User: The target is an XRE family transcriptional regulator from Caballeronia.

Target sequence: MLSGCHAGGYSVMVTSTVHRAFEPGKLCHPGRLLSEFVLPQLGLSVSQAARDLGVSRQTLHRIFDESAAVTPVMAMRLEALCGIPAMFWLRLQCAHDLGDARTSLTDVLPLIPKYRLSRMAMRQLRAIDGH

Starting antibody Fv, numbered sequentially along each chain: VH: QVQLVQSGAEVRKPGASVKVSCKASGDSFNEHPYSWVRQAPGQGLEWMGSILPIFGLPAYAQKFQGRVTITADESTSTAYMELSSLRSEDTAIYYCARSLKGSRDLGSWGKGTLVTVSS VL: DIQMTQSPSTLSASIGDRVTITCRASEGIDDRLAWYQQKPGKAPKLLIYKASNLLSGAPSRFSGSGSGTDFTLTISSLQPDDFATYYCQQGYDYPLTFGGGTKLEIK

Predicted starting complex, target first:
């Protein structure tokens, strides 16, 4: 049951919100989550966050306005700053980028031939991902 | 282009609460922050808070922290703002607005909801 | 909080005039400034975003300029439809803050 969209901790967010955030479709860029929720909750101005993260204000604003990605380096800096796991940031960025890619490849993907792995091979791959 | 349809005018007594709704017609409810901005009679614009509907995560202006609750219902594409412990100074038009993509510029606005607080 | 100081608070002008409204931020906000037009009894409408970009459908006589702390909205040749109150708003940092408004009146 999807009981709470917020229970005060990132672990609840990771469990329920992450599943919704990673579903197909156009998803919210993690930069918007940072600008619209995380920094306000921490009481950090953009200027203070930039100083604490060791980046320029311009770098942060490019992330906020979705013109730059949250990179692995930035995700590690964010984890250090606020305790939200780097992988959480990267999963959101990946989901957003896949949404954009699907849109841009609408006419191309149907032309790519499909090959199938065996059912057993697919099971082995899913075991690596933990599903 | 989104249309934002707000609930109708409300009259309340001091100490009560009011909840205003904002239904988004059109696309992409989940992907944009929605802001609540109020305007007292003859006064300027005052930001109260915003919500990011895909996560249900609000941010509030410090002035309203503790009195305002902003929520979003994804299934109905509706944002809500509830203001408690009302005072006469809370008499205002309350607007909902949606940001442009990738910015905090408020590109689409509802028509506003008049909330009158009187004894 | 980033304070937005808008001037003048009231401006009287005639049809055809070139009018200029200014907005100053208490700290640098790069180009994160929007301009809104509001007519009596109506919601604000976005005119200019990111300091200088005219919203699609807005009249070309409106232009915005500036960066950092000092910003200007210009109406090149005032029309009857332009008599309204104008607000600037910074989107650089929460809380979002607005200028006090400029009421543009017919002379």
């Amino acid at each position: 049951m999807l009981s709470g969209c917020h229970a005060g901790g990132y672990s609840v967010m990771v469990t329920s919100t992450v599943h919704r955030a990673f579903e197909p479709g156009k998803l919210c860029h993690p930069g918007r989550l940072l600008s619209e929720f995380v920094l306000p909750q921490l009481g950090l101005s953009v200027s203070q966050a930039a100083r604490d993260l060791g980046v320029s204000r311009q770098t942060l604003h490019r992330i906020f306005d979705e013109s730059a990605a949250v990179t692995p380096v930035m995700a590690m800096r964010l984890e250090a700053l606020c305790g939200i796991p780097a992988m959480f940031w990267l999963r959101l960025q990946c989901a957003h980028d896949l949404g954009d890619a699907r849109t841009s490849l609408t006419d191309v993907l149907p032309l790519i031939p499909k090959y199938r792995l065996s059912r057993m091979a697919m099971r082995q791959l899913r075991a690596i991902d933990g599903h | 282009q989104v249309q934002l349809v707000q609930s109708g005018a409300e009259v309340r007594k001091p100490g009560a609460s009011v909840k205003v709704s904002c239904k988004a017609s059109g696309d992409s409810f989940n992907e944009h922050p929605y802001s609540w901005v109020r305007q007292a009679p003859g006064q300027g614009l005052e930001w109260m808070g915003s919500i990011l509907p895909i996560f249900g995560l609000p941010a509030y202006a410090q002035k309203f922290q503790g009195r305002v609750t902003i929520t979003a219902d994804e299934s109905t594409s509706t944002a809500y703002m509830e203001l408690s412990s009302l005072r006469s100074e809370d008499t205002a038009i309350y607007y909902c607005a949606r940001s442009l993509k990738g910015s905090r510029d408020l590109g689409s606005w509802g028509k506003g909801t008049l909330v009158t607080v009187s004894s | 909080d980033i304070q937005m100081t808008q001037s003048p608070s009231t401006l009287s002008a005639s049809i055809g005039d070139r009018v200029t409204i200014t907005c100053r931020a208490s700290e640098g906000i790069d180009d994160r400034l929007a301009w809104y037009q509001q007519k009596p009894g109506k919601a604000p409408k976005l005119l200019i975003y990111k300091a200088s970009n005219l919203l699609s459908g807005a009249p070309s006589r409106f232009s915005g300029s500036g960066s950092g702390t000092d910003f200007t909205l210009t109406i090149s040749s005032l029309q009857p439809d332009d008599f309204a109150t104008y607000y600037c708003q910074q989107g650089y940092d929460y809380p979002l803050t607005f200028g006090g408004g400029t009421k543009l009146e017919i002379k």

All structures and binding effects here are predictions from computer-generated interfaces, not measurements.

The first step is HC E31K/I54V. HC E31 in CDR-H1 grazes target L27, and HC I54 in CDR-H2 rests on target C28. Is the pair predicted to strengthen or weaken the complex?

Expert: It is predicted to strengthen it, so this variant becomes the template for further mutations. HC K31 brushes target G25 and L27, while HC V54 keeps the C28 contact. Such small differences do not explain the gain, and neither mutation can be credited alone.

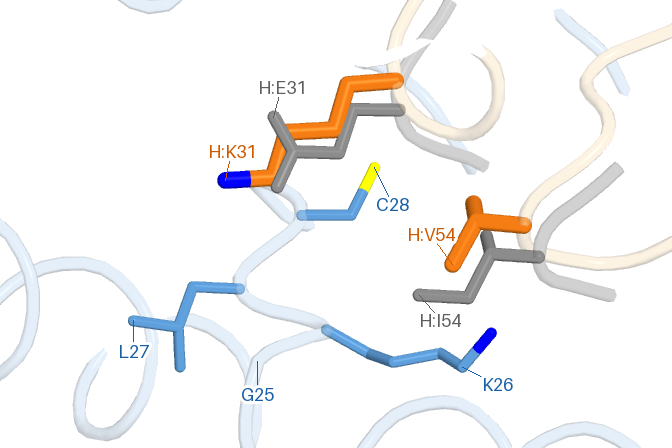
HC E31K/I54V beside target G25, K26, L27 and C28, with old side chains gray, new ones orange and target residues blue. Here and below, any dashes link polar atoms that lie close in one sampled model; the description keeps to bonds found in a majority of the models.

User: Next is HC R104S with LC Y92H. HC R104 in CDR-H3 forms a salt bridge with target E36 and hydrogen-bonds to the S35 backbone. LC Y92 in CDR-L3 lies against target V46, R57 and H61. How does the variant stack up against the template?

Expert: Far behind in predicted binding, so the template stays. No reliable pose emerges. Serine lacks arginine's reach and charge, a plausible cause, though the histidine may contribute.

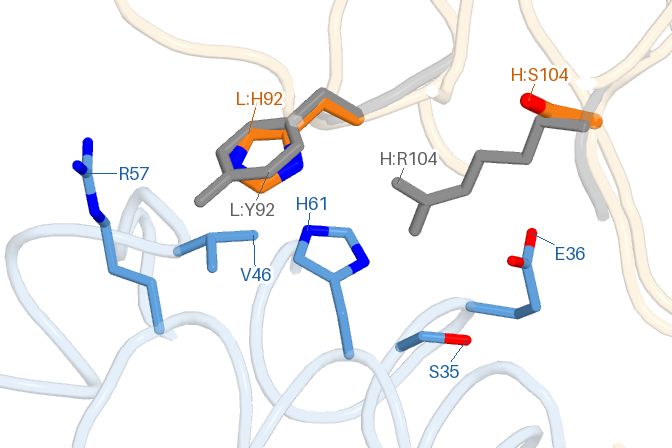
HC R104S and LC Y92H laid onto the template's pose, with target S35, E36, V46, R57 and H61.

User: HC K101 in CDR-H3 just reaches target E66. LC D93 in CDR-L3 contacts target S45 and V46, hydrogen-bonding to the V46 backbone. Is HC K101H with LC D93V a predicted gain in affinity?

Expert: No, predicted affinity falls, and both are dropped. HC H101 hydrogen-bonds to target E66, but LC V93 makes no lasting contact. Valine's side chain cannot hydrogen-bond, which may outweigh anything the histidine adds.

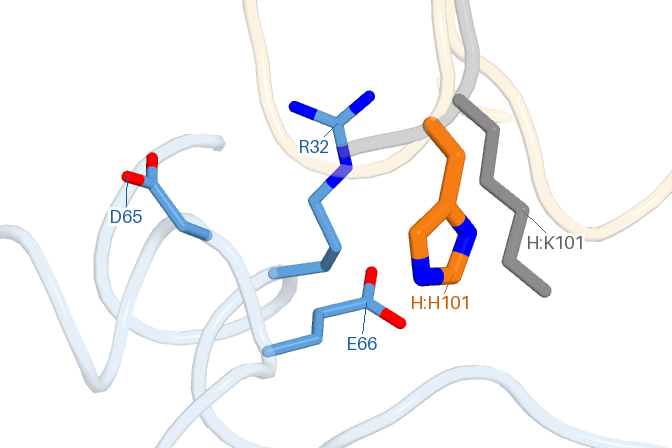
HC K101H with target R32, D65 and E66.

User: LC Y92 sits against target V46, R57 and H61, with a backbone hydrogen bond to H61. Is LC Y92E expected to enhance binding?

Expert: Yes, predicted binding improves greatly, and this becomes the template. LC E92 still touches target V46, forms a salt bridge with R57 and hydrogen-bonds to H61. LC G28 and D30 also engage target R57, and HC K101 pairs with target E66. A carboxylate probably suits this basic, polar patch better than an aromatic ring.

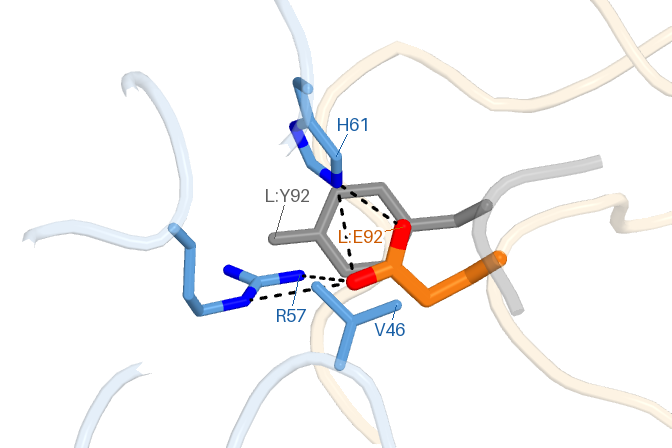
LC Y92E with target V46, R57 and H61.

User: HC P33 in CDR-H1 rests on target R32 and E36, and HC S99 in CDR-H3 skims target R32. How would HC P33L/S99G change engagement?

Expert: Predicted engagement is about unchanged, so the template stands. HC L33 meets those target residues only lightly, and HC G99 has no consistent contact. HC F55 picks up target T17 and R32, which may compensate.

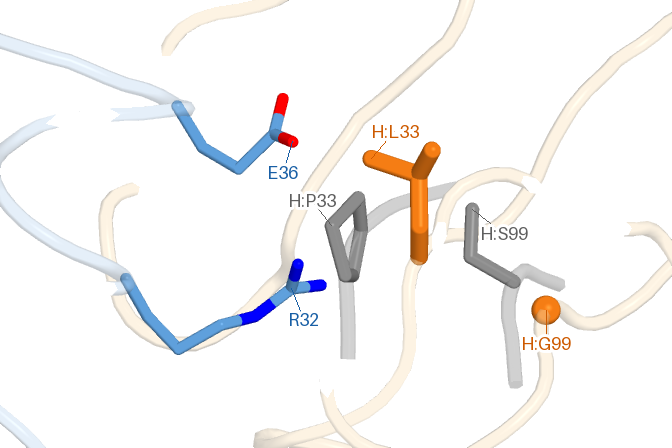
HC P33L/S99G with target R32 and E36.

User: LC D93 touches target S45 and bonds to the V46 backbone. Does LC D93E strengthen or weaken the modelled complex?

Expert: It weakens the modelled complex and is not kept. LC E93 preserves the hydrogen bond and contacts target S45 and V46, but neighboring LC Y94 loses target P40. The charge is the same, so the extra methylene may be nudging the loop out of place.

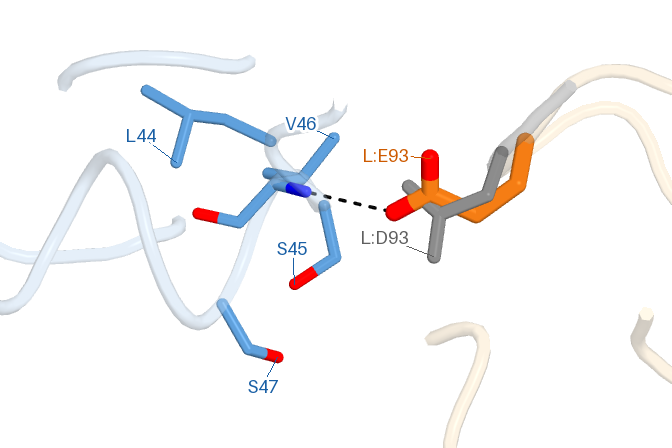
LC D93E with target L44, S45, V46 and S47.

User: HC F55 in CDR-H2 covers target C28 and L33, while HC R104 holds target S35 and E36. How does HC F55A/R104N compare with the template?

Expert: It falls far behind in predicted binding and is discarded, with no dependable pose. Removing a hydrophobic ring and a salt bridge could each be costly, and this step cannot separate them.

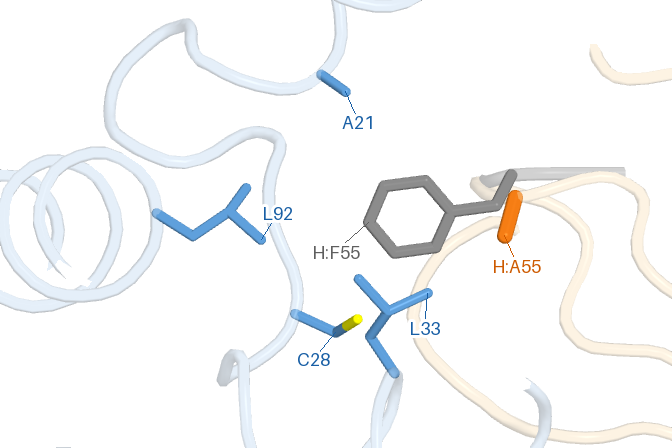
HC F55A laid onto the template's pose, with target A21, C28, L33 and L92.

User: HC N30 in CDR-H1 has no regular contact with the target. Is HC N30R a gain-of-affinity mutation?

Expert: No, predicted affinity is about the same, and the template is unchanged. HC R30 reaches the backbone of target K26 with a hydrogen bond. A bond at the edge of the interface may barely repay the cost of desolvating and ordering a flexible side chain.

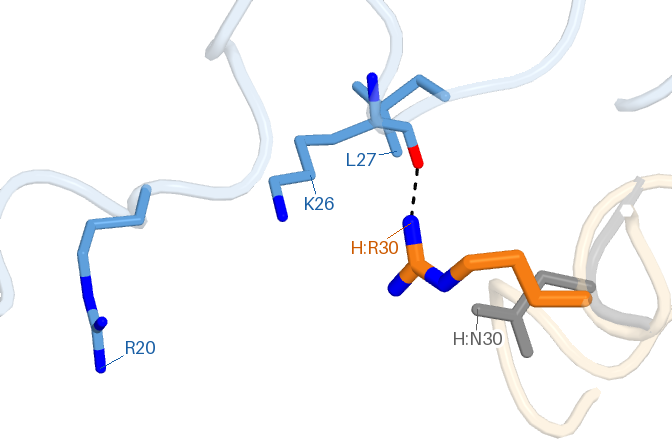
HC N30R with target R20, K26 and L27.

User: Now HC F55I with LC D93T. The phenylalanine contacts target C28 and L33, and the aspartate target S45 and the V46 backbone. Does this enhance binding?

Expert: No, it reduces predicted binding, so neither is retained. HC I55 shifts to target L33 and F37, leaving C28, and LC T93 loses its hold on the target. The short threonine may fail to replace aspartate's hydrogen bond, but the altered hydrophobic packing could matter too.

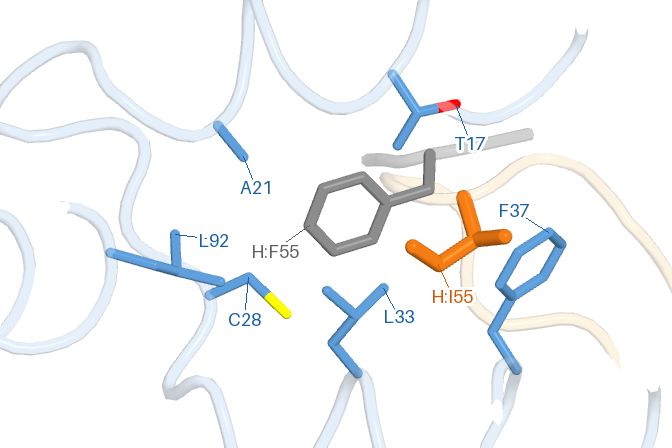
HC F55I with target T17, A21, C28, L33, F37 and L92.

User: How would HC R104N alone change engagement, given the arginine's bonds to target E36 and the S35 backbone?

Expert: It sharply weakens predicted engagement and is rejected. Again no trustworthy pose appears. This mutation is enough by itself for a large loss, suggesting that the site needs a long, positive side chain, which neither asparagine nor serine supplies.

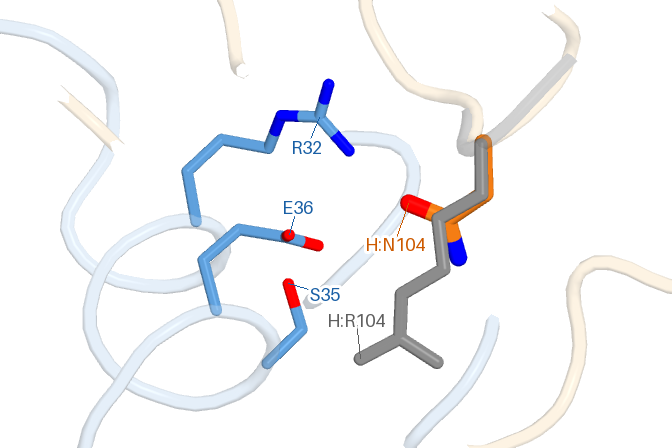
HC R104N laid onto the template's pose, with target R32, S35 and E36.

User: In CDR-H2, HC P53 makes no stable target contact, and HC A59 only grazes target E36 and P40. Does HC P53V/A59I strengthen or weaken the complex?

Expert: It strengthens the predicted complex and becomes the template. HC I59 settles against target F37 and P40. HC V53 stays off the target, but HC L52 gains target L33, and HC V54 and framework residue HC E74 engage target K26. Some contacts go, including those of HC K31 with target G25 and C28. Fuller hydrophobic packing, a repositioned loop or both could be responsible.

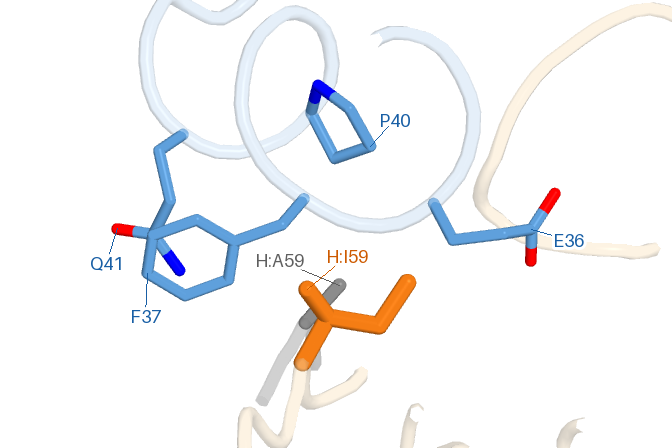
HC A59I with target E36, F37, P40 and Q41.

User: HC P33 lies against target R32 and E36. Where does HC P33V stand relative to the template?

Expert: Roughly level in predicted binding, so proline stays. HC V33 keeps target E36, while the backbone hydrogen bonds from HC L100 and S103 to target R32 disappear. The position seems tolerant, and those bonds appear dispensable here.

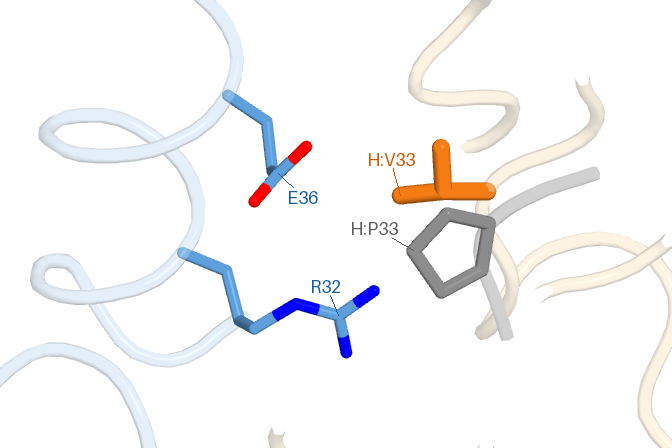
HC P33V with target R32 and E36.

User: HC V53 is off the target, and LC E92 engages target V46, R57 and H61. Is restoring the original residues, HC V53P with LC E92Y, a gain in affinity?

Expert: No, predicted affinity drops steeply, and the template holds. LC Y92 touches target V46 and H61 but forms no salt bridge, and LC G28 loses target R57. HC P53 brushes target R20, while HC V54 leaves target K26. Given the effect of LC Y92E alone, the missing carboxylate probably explains much of the drop.

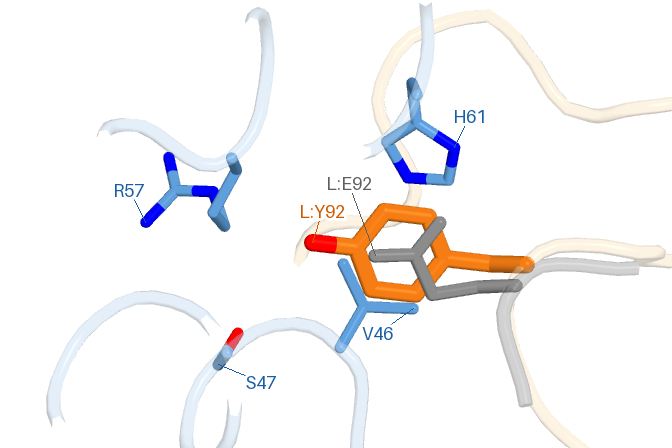
LC E92Y with target V46, S47, R57 and H61.

User: HC V54 contacts target K26 and C28, with a backbone hydrogen bond to K26, and LC E92 pairs with target R57. Does HC V54I with LC E92I enhance binding?

Expert: No, modelled binding declines, and both are set aside. HC I54 lies along target K26, L27 and C28 without that hydrogen bond. LC I92 meets target V46 and H61 but cannot pair with R57. Nonpolar contact seems a poor substitute for these polar bonds, though each mutation's share is unknown.

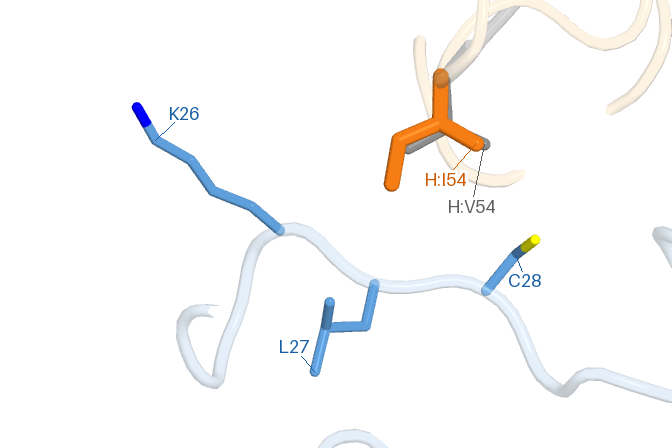
HC V54I with target K26, L27 and C28.

User: HC P33 rests on target R32 and E36, and HC I59 on target F37 and P40. How would HC P33V/I59A change engagement?

Expert: It leaves predicted engagement about the same, so the template remains. HC V33 keeps both contacts, while HC A59 only skims target E36 and P40. Since HC P33V alone is also neutral, the isoleucine's packing seems to add little, which cautions against crediting it for the gain from HC P53V/A59I.

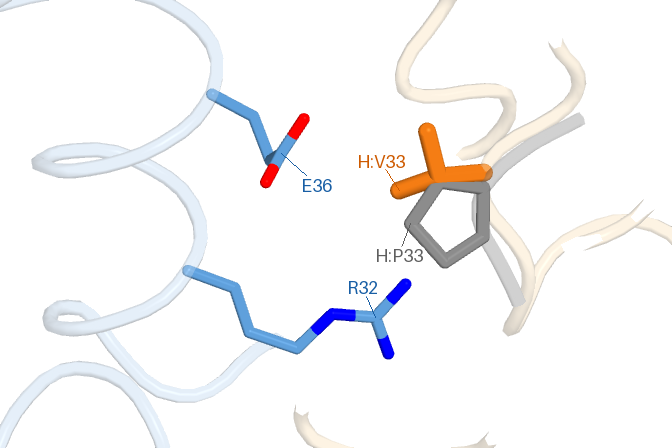
HC P33V with target R32 and E36.

User: HC I59 touches target F37 and P40, and LC D93 holds target S45 and the V46 backbone. Does HC I59W with LC D93I strengthen or weaken the complex?

Expert: It greatly weakens the predicted complex and is not adopted. No convincing pose is found. Tryptophan may be too bulky here, and isoleucine lacks aspartate's hydrogen-bonding group, so either or both could be to blame.

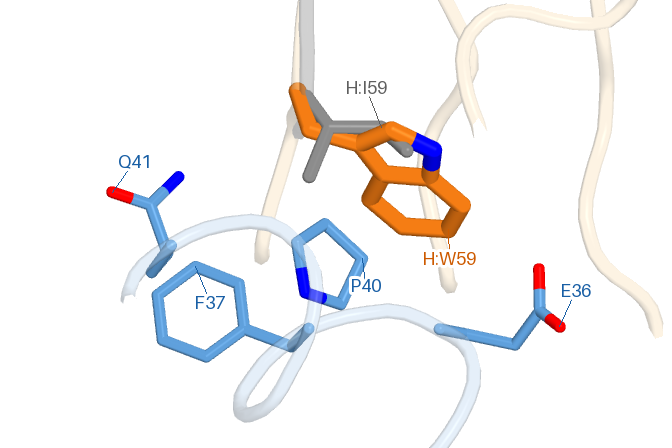
HC I59W laid onto the template's pose, with target E36, F37, P40 and Q41.

User: Which design is best overall, and what does this target want from a binder?

Expert: The best carries HC E31K/P53V/I54V/A59I and LC Y92E. Its predicted binding is far better than the start's, with moderate confidence in the modelled interface.

Final sequence: VH: QVQLVQSGAEVRKPGASVKVSCKASGDSFNKHPYSWVRQAPGQGLEWMGSILVVFGLPIYAQKFQGRVTITADESTSTAYMELSSLRSEDTAIYYCARSLKGSRDLGSWGKGTLVTVSS VL: DIQMTQSPSTLSASIGDRVTITCRASEGIDDRLAWYQQKPGKAPKLLIYKASNLLSGAPSRFSGSGSGTDFTLTISSLQPDDFATYYCQQGEDYPLTFGGGTKLEIK

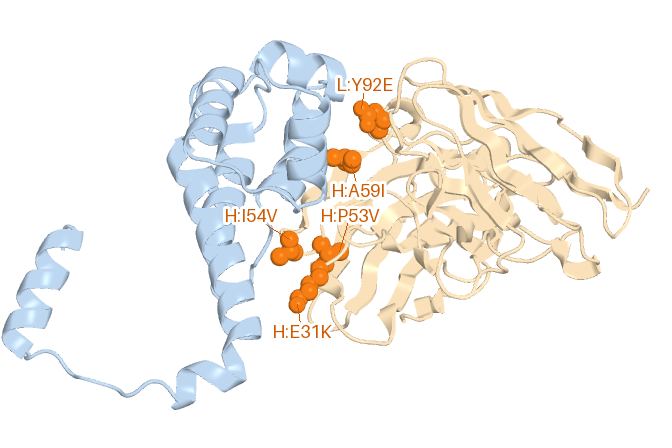
The final complex, with the target pale blue, the binder pale orange and side chains that differ from the start as orange spheres.

The predictions chiefly favor complementary charges: arginine at HC 104 for target E36 and the S35 backbone, and glutamate at LC 92 for target R57 and H61, supported by LC D30. At LC 93 they favor aspartate against the target V46 backbone, as every variant replacing it fares worse, even with glutamate. LC R32 and K50 pair with target D65, and LC Y94 meets target E36 and P40, though these positions are untested.

The favored design also lays hydrophobic HC L52, V54, F55, L57 and I59 across target C28, L33, F37 and P40. Phenylalanine is the safer choice at HC 55, although it is only ever replaced alongside another mutation. HC 33 tolerates proline or valine, HC 59 alanine or isoleucine, and arginine at HC 30 brings no clear benefit.

The predictions argue against short, neutral residues at HC 104, uncharged residues at LC 92, replacing the aspartate at LC 93 and, less certainly, a bulky aromatic at HC 59.